# Mutating a minibinder against a DUF4351 domain-containing protein

The target was a DUF4351 domain-containing protein from Cyanobacteriota.

Target sequence: MNLSPAYLQQREEWRQEAKQEGRQEGRQEGQLLLITSLLEGRFGSLDAELSGAVEKIAKFPIAERSQLLLSLGSLSREELLERLRNRE

Starting binder sequence: MSEEELALIELAVALIGEEGKEIFKKLGEEELEEAAEKILELVEEYADSGKLKSKEGMEEFKEKALEILEEALKKKEN

Computed backbone of the complex, before any changes:
Amino acid sequence: MNLSPAYLQQREEWRQEAKQEGRQEGRQEGQLLLITSLLEGRFGSLDAELSGAVEKIAKFPIAERSQLLLSLGSLSREELLERLRNRE
Amino acid sequence: MSEEELALIELAVALIGEEGKEIFKKLGEEELEEAAEKILELVEEYADSGKLKSKEGMEEFKEKALEILEEALKKKEN
């Protein structure tokens, strides 16, 4: 039984939607991995508190996140964690 | 330029360090937008391939992102 042209079109559309969804998920994962790399570069291996900071920083409004991350080299571990606690 | 693109280029600049920050300061709006689009695509590619999960892949990402910024600066200076 041959598949109809309309069905083949719909199947291609579903494939394109799945590709776009995968790219969006990759961007989100990429951001978390980049933030993790920044913290590891500044502080070394991340303990539980710093690992939890990654997700919190990712949820910041963009301007606040950028300002924090661009100034990361001037913050101590405790200053960073204090900012995150005060933000909440 | 979209908020997502701005956030990604600023994140990449922070990851590269001082050399990236110096270039970022010199870019005009047009060159910045072009660089941000390329960095967005780079992030998608490296996340999809799993490269961002390794130290080697992350270093390669940093090198490529810096090259994108340097190319953008050369375009502005011409």

All structures and effects on binding below were computed, not measured, and are at best reasonable guesses.

## 1. Ile9→Leu/Leu32→Ile

It seemed that Ile9→Leu/Leu32→Ile left predicted affinity for the target where it was. Binder position 9, in helix 1, and position 32, in helix 3, made no lasting contact with the target before or after. Exchanging isomers away from the interface presumably changed little, and the starting design remained the parent.

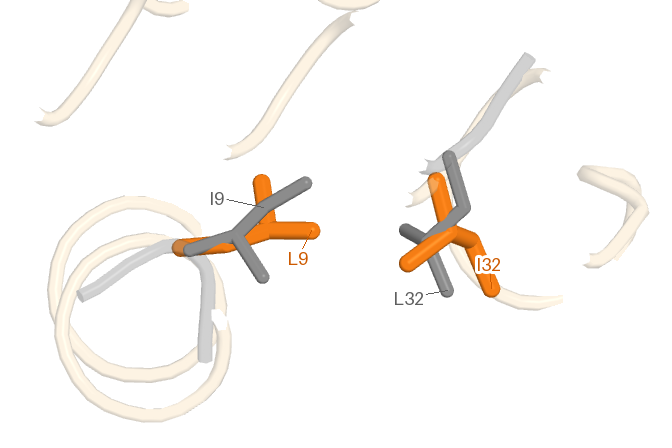
Ile9→Leu/Leu32→Ile, with old side chains gray and new ones orange; target residues, blue in close-ups, are too distant to appear here. Dashes in these pictures mark polar contacts in a single prediction; the text counts only contacts that most of the models share.

## 2. Leu15→Gln/Lys21→Arg

Swapped into the parent, Leu15→Gln/Lys21→Arg impaired predicted binding. Leu15, in binder helix 1, had rested against target Leu34, Ser37 and Leu38, while Lys21 in helix 2 had no steady partner. The mutant could not be placed reliably on the target. A polar amide facing leucines was the likelier cause, though the mutations were not separated. Neither was kept.

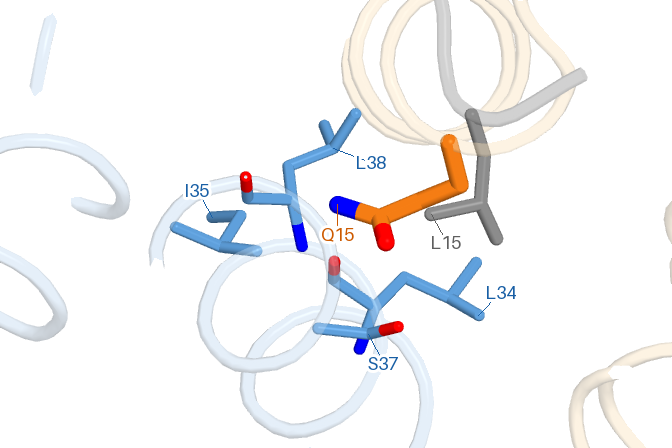
Leu15→Gln overlaid on the parent's pose, with target Leu34, Ile35, Ser37 and Leu38.

## 3. Lys21→Thr/Phe61→Trp

Next to the parent, the Lys21→Thr/Phe61→Trp mutant was predicted to bind about equally well. In binder helix 4, Trp61 leaned on target Leu34 as phenylalanine had, and binder Val43 now touched that leucine too. Thr21, like the lysine, had no consistent contact. The larger ring apparently fitted without adding much, so the parent stayed.

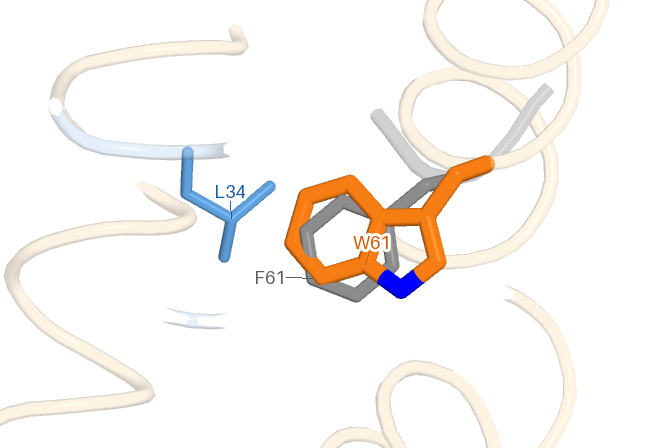
Phe61→Trp beside target Leu34.

## 4. Leu11→Lys/Met58→Leu

Introducing Leu11→Lys/Met58→Leu lowered modelled binding. Binder Leu11, in helix 1, had lain against target Leu34 and Ile35, and Met58, in helix 4, against target Leu34 and Ser37. No dependable complex emerged, and the pair was dropped. Burying a lysine charge on this hydrophobic patch was probably costly, although losing the flexible methionine may also have mattered.

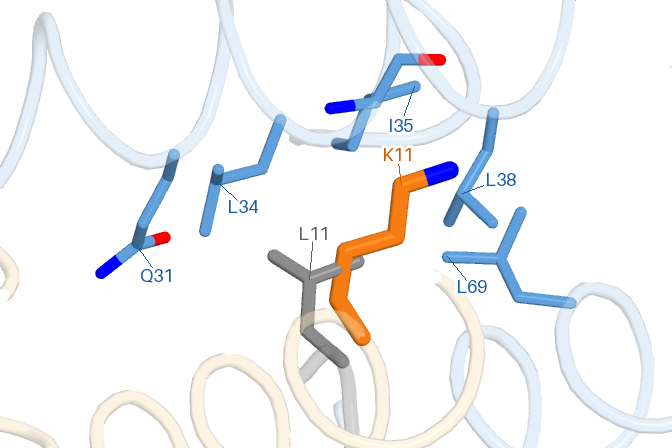
Leu11→Lys overlaid on the parent's pose, with target Gln31, Leu34, Ile35, Leu38 and Leu69.

## 5. Glu4→Arg/Leu52→Ala

The Glu4→Arg/Leu52→Ala mutant was assessed next, and its predicted binding was weaker than the parent's. Glu4, in binder helix 1, had formed a salt bridge with target Arg27, and Leu52, in a binder loop, had covered target Leu33 and Leu34. The mutant's placement was uncertain. Setting arginine against arginine and shrinking a hydrophobic contact were both plausible causes, and neither mutation was retained.

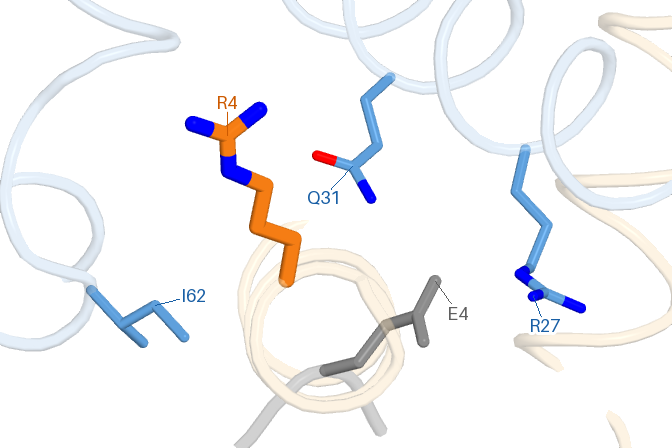
Glu4→Arg overlaid on the parent's pose, with target Arg27, Gln31 and Ile62.

## 6. Leu11→Phe/Leu52→Met

Leu11→Phe/Leu52→Met appeared to leave computed affinity lower. Both binder leucines had touched target Leu34, and their replacements gave no trustworthy binding geometry. Since both new side chains were also hydrophobic, the result suggested that shape mattered at one or both sites. The parent was unchanged.

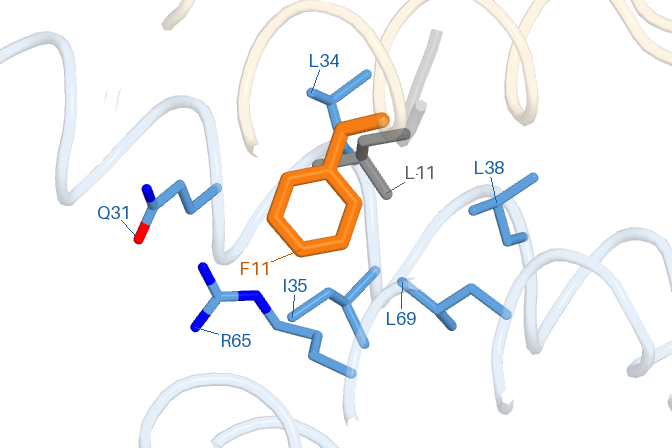
Leu11→Phe among target Gln31, Leu34, Ile35, Leu38, Arg65 and Leu69.

## 7. Glu10→Gln/Lys53→Arg

Placed in the parent, Glu10→Gln/Lys53→Arg boosted predicted binding. Gln10, in binder helix 1, preserved the hydrogen bond to target Ser66. Arg53, in the binder loop, preserved the salt bridge to target Glu29 and the contact with target Leu33. Elsewhere, binder Leu6 reached target Ile62, and binder Leu11 reached target Arg65.

Removing a charge may have let helix 1 settle closer, or arginine's broad guanidinium group may have paired better with the glutamate. Both mutations entered the new parent.

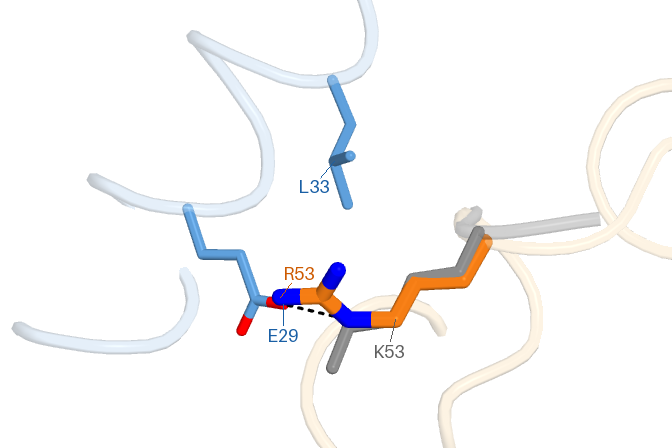
Lys53→Arg with target Glu29 and Leu33.

## 8. Ala7→Arg/Leu15→Lys

Compared with the parent, the Ala7→Arg/Leu15→Lys mutant was predicted to bind far worse. The backbone of Ala7, in binder helix 1, had hydrogen-bonded to target Arg65, and binder Leu15 had covered target Leu34, Ser37 and Leu38. The mutant found no convincing position and was discarded. Positive charge probably suited neither site, one being next to an arginine and the other largely hydrophobic.

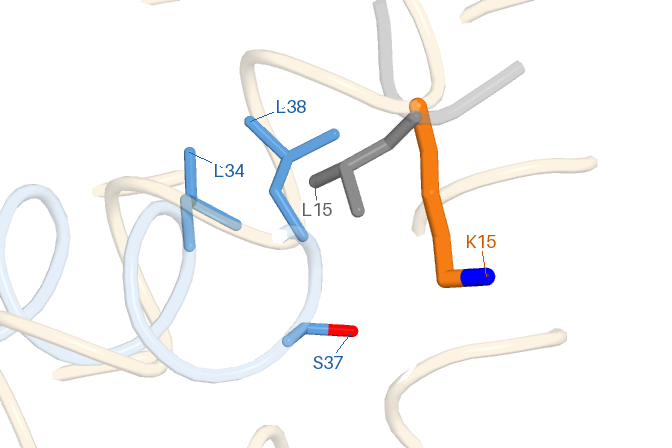
Leu15→Lys overlaid on the parent's pose, with target Leu34, Ser37 and Leu38.

## 9. Leu8→Phe/Ala47→Val

Introducing Leu8→Phe/Ala47→Val raised modelled binding. In binder helix 1, Leu8 had touched only target Gln31, whereas Phe8 spanned target Arg27, Gln31 and Leu34. In helix 3, Val47 kept alanine's contact with target Gly26 and added target Glu29.

The larger side chains presumably filled space along the target helix well enough to offset what was lost: binder Leu11 came off target Ile35, and binder Glu44 stopped packing against target Arg23. This mutant became the parent.

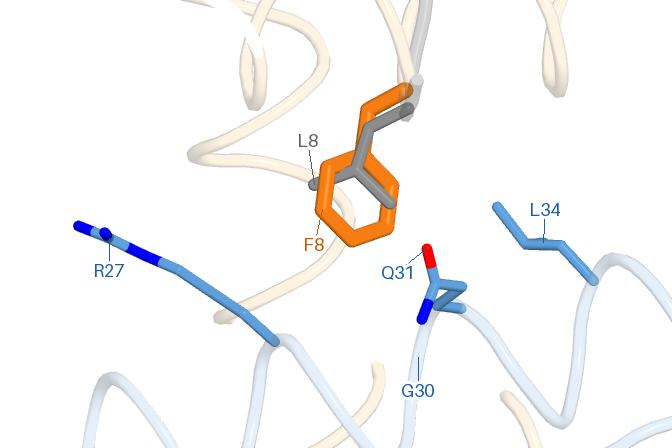
Leu8→Phe with target Arg27, Gly30, Gln31 and Leu34.

## 10. Phe8→Ala/Arg53→Tyr

For the Phe8→Ala/Arg53→Tyr mutant, predicted binding was far weaker than the parent's. Alanine removed the ring that had lain across target Arg27, Gln31 and Leu34, and tyrosine lacked the charge for a salt bridge to target Glu29. Either loss could have explained why no reliable complex was found. The parent was kept.

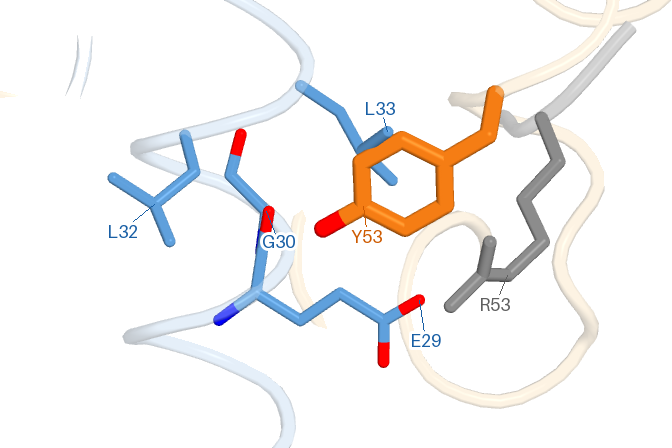
Arg53→Tyr overlaid on the parent's pose, with target Glu29, Gly30, Leu32 and Leu33.

## 11. Leu11→Met/Ile16→Leu

It seemed that Leu11→Met/Ile16→Leu left predicted affinity higher. Binder Met11 retained the contacts with target Gln31 and Leu34 and exchanged target Arg65 for Leu69. Position 16, also in helix 1, had no persistent target contact in either form. Binder Gln10 gained target Leu70, while binder Ala7 and Val43 lost their packing against target Ile62 and Gly30, respectively.

Methionine's flexible, unbranched chain may have fitted better between the target's leucines, though an indirect effect of binder Leu16 could not be excluded. Both were carried forward.

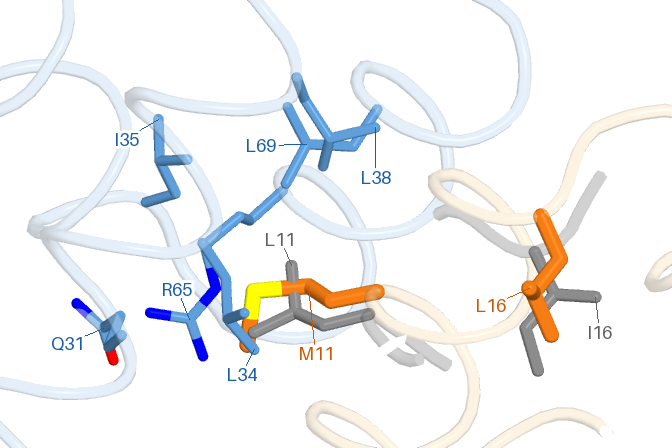
Leu11→Met/Ile16→Leu with target Gln31, Leu34, Ile35, Leu38, Arg65 and Leu69.

## 12. Leu40→Ile/Glu44→His

Swapped into the parent, Leu40→Ile/Glu44→His impaired computed binding. In binder helix 3, Glu44 had formed salt bridges with target Arg23 and Arg27. His44 touched both and hydrogen-bonded to the backbone of target Arg23, but the bridges were gone. Binder Ile40 only grazed target Arg27, against which leucine had rested.

Lost charge pairing and looser packing probably outweighed the renewed contact between binder Ala7 and target Ile62. The pair was not kept.

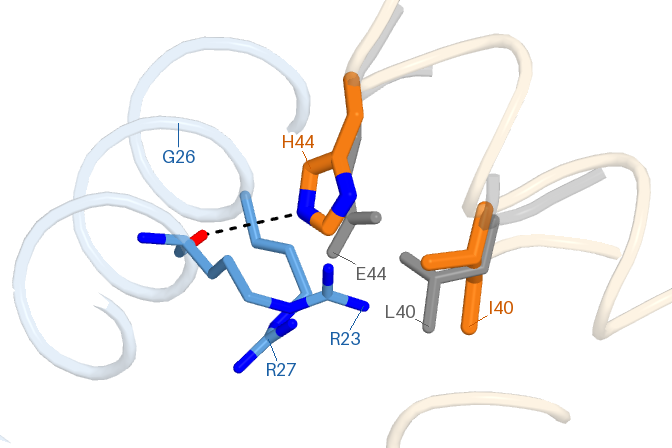
Leu40→Ile/Glu44→His with target Arg23, Gly26 and Arg27.

## 13. Leu15→Ile/Lys62→Gln

Next to the parent, the Leu15→Ile/Lys62→Gln mutant was expected to bind worse. Binder Ile15 still met target Leu34 and Leu38 but no longer Ser37, and binder Leu52 lost target Leu34. Position 62, in binder helix 4, only brushed target Ser37 with either side chain. This pointed tentatively to position 15, where branching nearer the backbone may have spoiled the fit. The parent stayed.

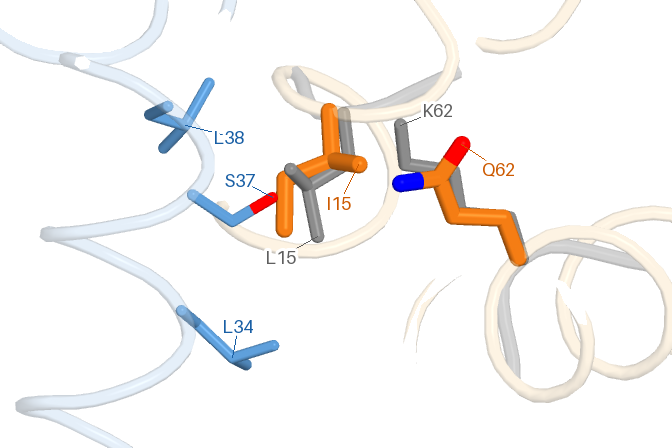
Leu15→Ile/Lys62→Gln with target Leu34, Ser37 and Leu38.

## 14. Leu40→Pro/Leu52→Arg

Introducing Leu40→Pro/Leu52→Arg lowered predicted binding. Binder Pro40 scarcely reached target Arg27, and proline may also have strained helix 3. Binder Arg52 held on to target Leu33, gave up target Leu34 and formed a salt bridge with target Glu29, while binder Arg53 lost its own bridge to that residue.

Binder Glu3, Val43 and Tyr46 gained contacts with target Ile62, Gly30 and Leu33, respectively, but binder Glu4 and Phe8 lost their packing against target Arg27 and Leu34. The new bridge apparently just replaced an old one at the cost of hydrophobic cover, and the mutant was set aside.

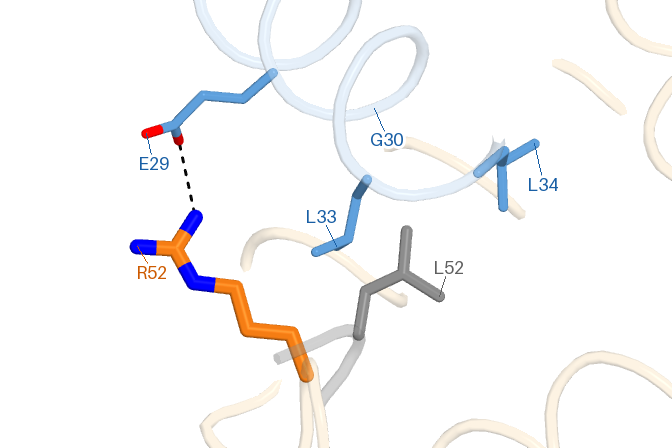
Leu52→Arg with target Glu29, Gly30, Leu33 and Leu34.

## 15. Glu3→Met/Ala7→Gly

The Glu3→Met/Ala7→Gly mutant was assessed here, and its modelled binding was stronger than the parent's. Near the start of binder helix 1, Met3 settled against target Ile62, which glutamate had hardly reached. Gly7, like alanine, only skimmed target Ile62, Arg65 and Ser66. Binder Met11 gained target Arg65, and binder Val13 gained target Leu70.

A hydrophobic partner probably suited the isoleucine, and glycine may have allowed a closer approach. Both mutations joined the parent.

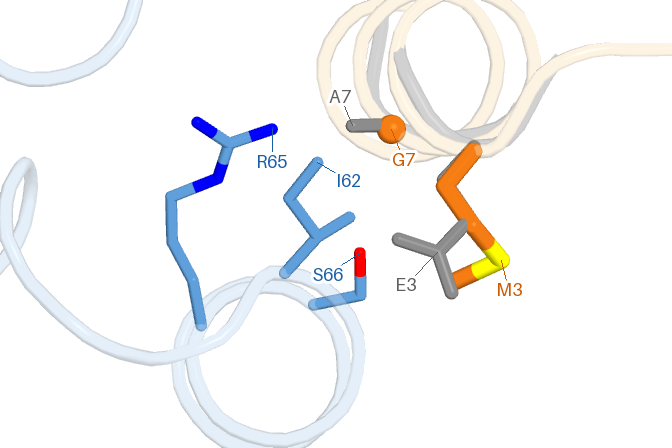
Glu3→Met/Ala7→Gly with target Ile62, Arg65 and Ser66.

## 16. Met11→Gly/Ala14→Glu

Met11→Gly/Ala14→Glu appeared to leave predicted affinity far lower. Binder Met11 had engaged target Gln31, Leu34, Arg65 and Leu69, but glycine kept only faint contact with the first two. Ala14, also in helix 1, had sat against target Leu38 and Leu70. The binder now lay differently, with Glu14 hydrogen-bonded to target Gln31, touching target Ile62 and salt-bridged to target Arg65.

These new interactions presumably could not repay the loss of central hydrophobic packing. The parent was retained.

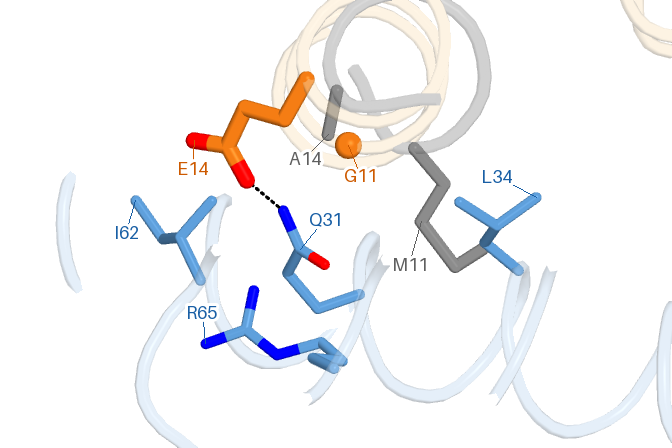
Met11→Gly/Ala14→Glu, with the parent overlaid on the mutant's pose, beside target Gln31, Leu34, Ile62 and Arg65.

## 17. Phe8→Tyr/Met11→Trp

Placed in the parent, Phe8→Tyr/Met11→Trp severely impaired predicted binding. Binder Phe8 and Met11 had both pressed against target Gln31 and Leu34, and the mutant had no well-defined bound arrangement. Tryptophan may have been too bulky, consistent with the earlier phenylalanine at position 11, or tyrosine's hydroxyl may have lacked a partner. Neither was adopted.

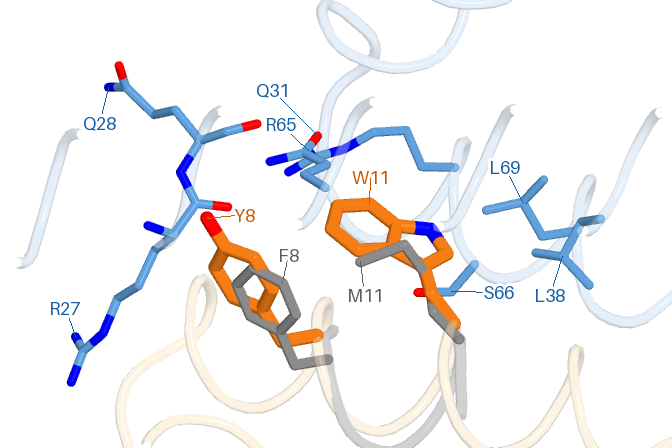
Phe8→Tyr/Met11→Trp with target Arg27, Gln28, Gln31, Leu38, Arg65, Ser66 and Leu69.

## 18. Leu52→Tyr/Lys62→Arg

Compared with the parent, the Leu52→Tyr/Lys62→Arg mutant was predicted to bind far worse. Binder Leu52 had fitted against target Leu33 and Leu34, whereas binder Lys62 had only marginal contact with target Ser37. The mutant could not be positioned with confidence, so no new contacts explained the result. A large, rigid ring in the loop was the likelier problem, and the parent stood.

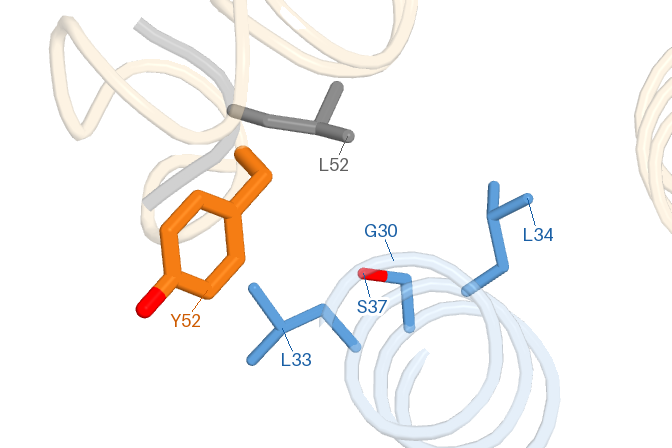
Leu52→Tyr with target Gly30, Leu33, Leu34 and Ser37.

## The resulting design

Mutant 15 was the best overall, with a confidently modelled interface and far better predicted binding than the starting design. It carried Glu3→Met/Ala7→Gly/Leu8→Phe/Glu10→Gln/Leu11→Met/Ile16→Leu/Ala47→Val/Lys53→Arg.

Final binder sequence: MSMEELGFIQMAVALLGEEGKEIFKKLGEEELEEAAEKILELVEEYVDSGKLRSKEGMEEFKEKALEILEEALKKKEN

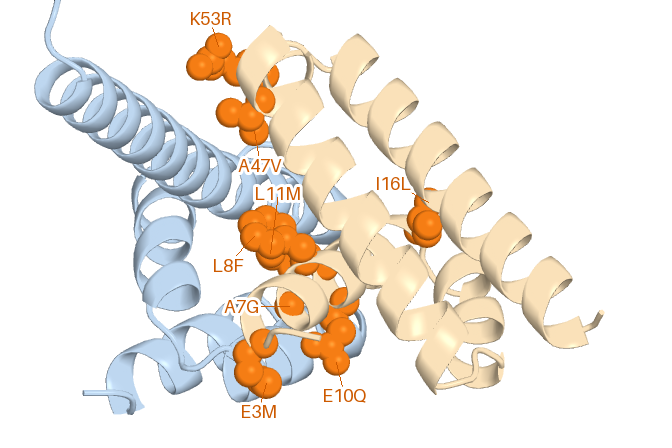
The final complex, with the target pale blue, the binder pale orange and side chains that differ from the start as orange spheres.

## What the predictions favored

Mutations always came in pairs, so preferences at single positions were inferences. The predictions favored a closely fitted hydrophobic core around target Leu34, built from binder Phe8, Met11, Leu15, Leu52, Met58 and Phe61. That meant a nonpolar ring at 8, a flexible hydrophobic chain at 11 and leucine at 15 and 52, while 61 tolerated tryptophan. Binder Met3, Val13 and Ala14 extended the cover to target Ile62, Leu70 and Leu38, with a small residue at binder position 7 and Val47 against target Gly26 and Glu29.

Around this core, the predictions favored complementary polar groups: binder Glu4 facing target Arg27, binder Glu44 facing target Arg23 and Arg27, and binder Arg53 facing target Glu29. Binder Leu40 also supported target Arg27, while binder Gln10 and Lys21 hydrogen-bonded to target Ser66 and the backbone of target Leu70, respectively.

The predictions argued against charged or polar residues at binder positions 11, 14 and 15, aromatic rings or glycine at 11, and giving up the salt bridges. Every mutant that replaced binder Leu15, Leu40 or Leu52 was predicted to bind worse, even when the replacement was a similar hydrophobic residue.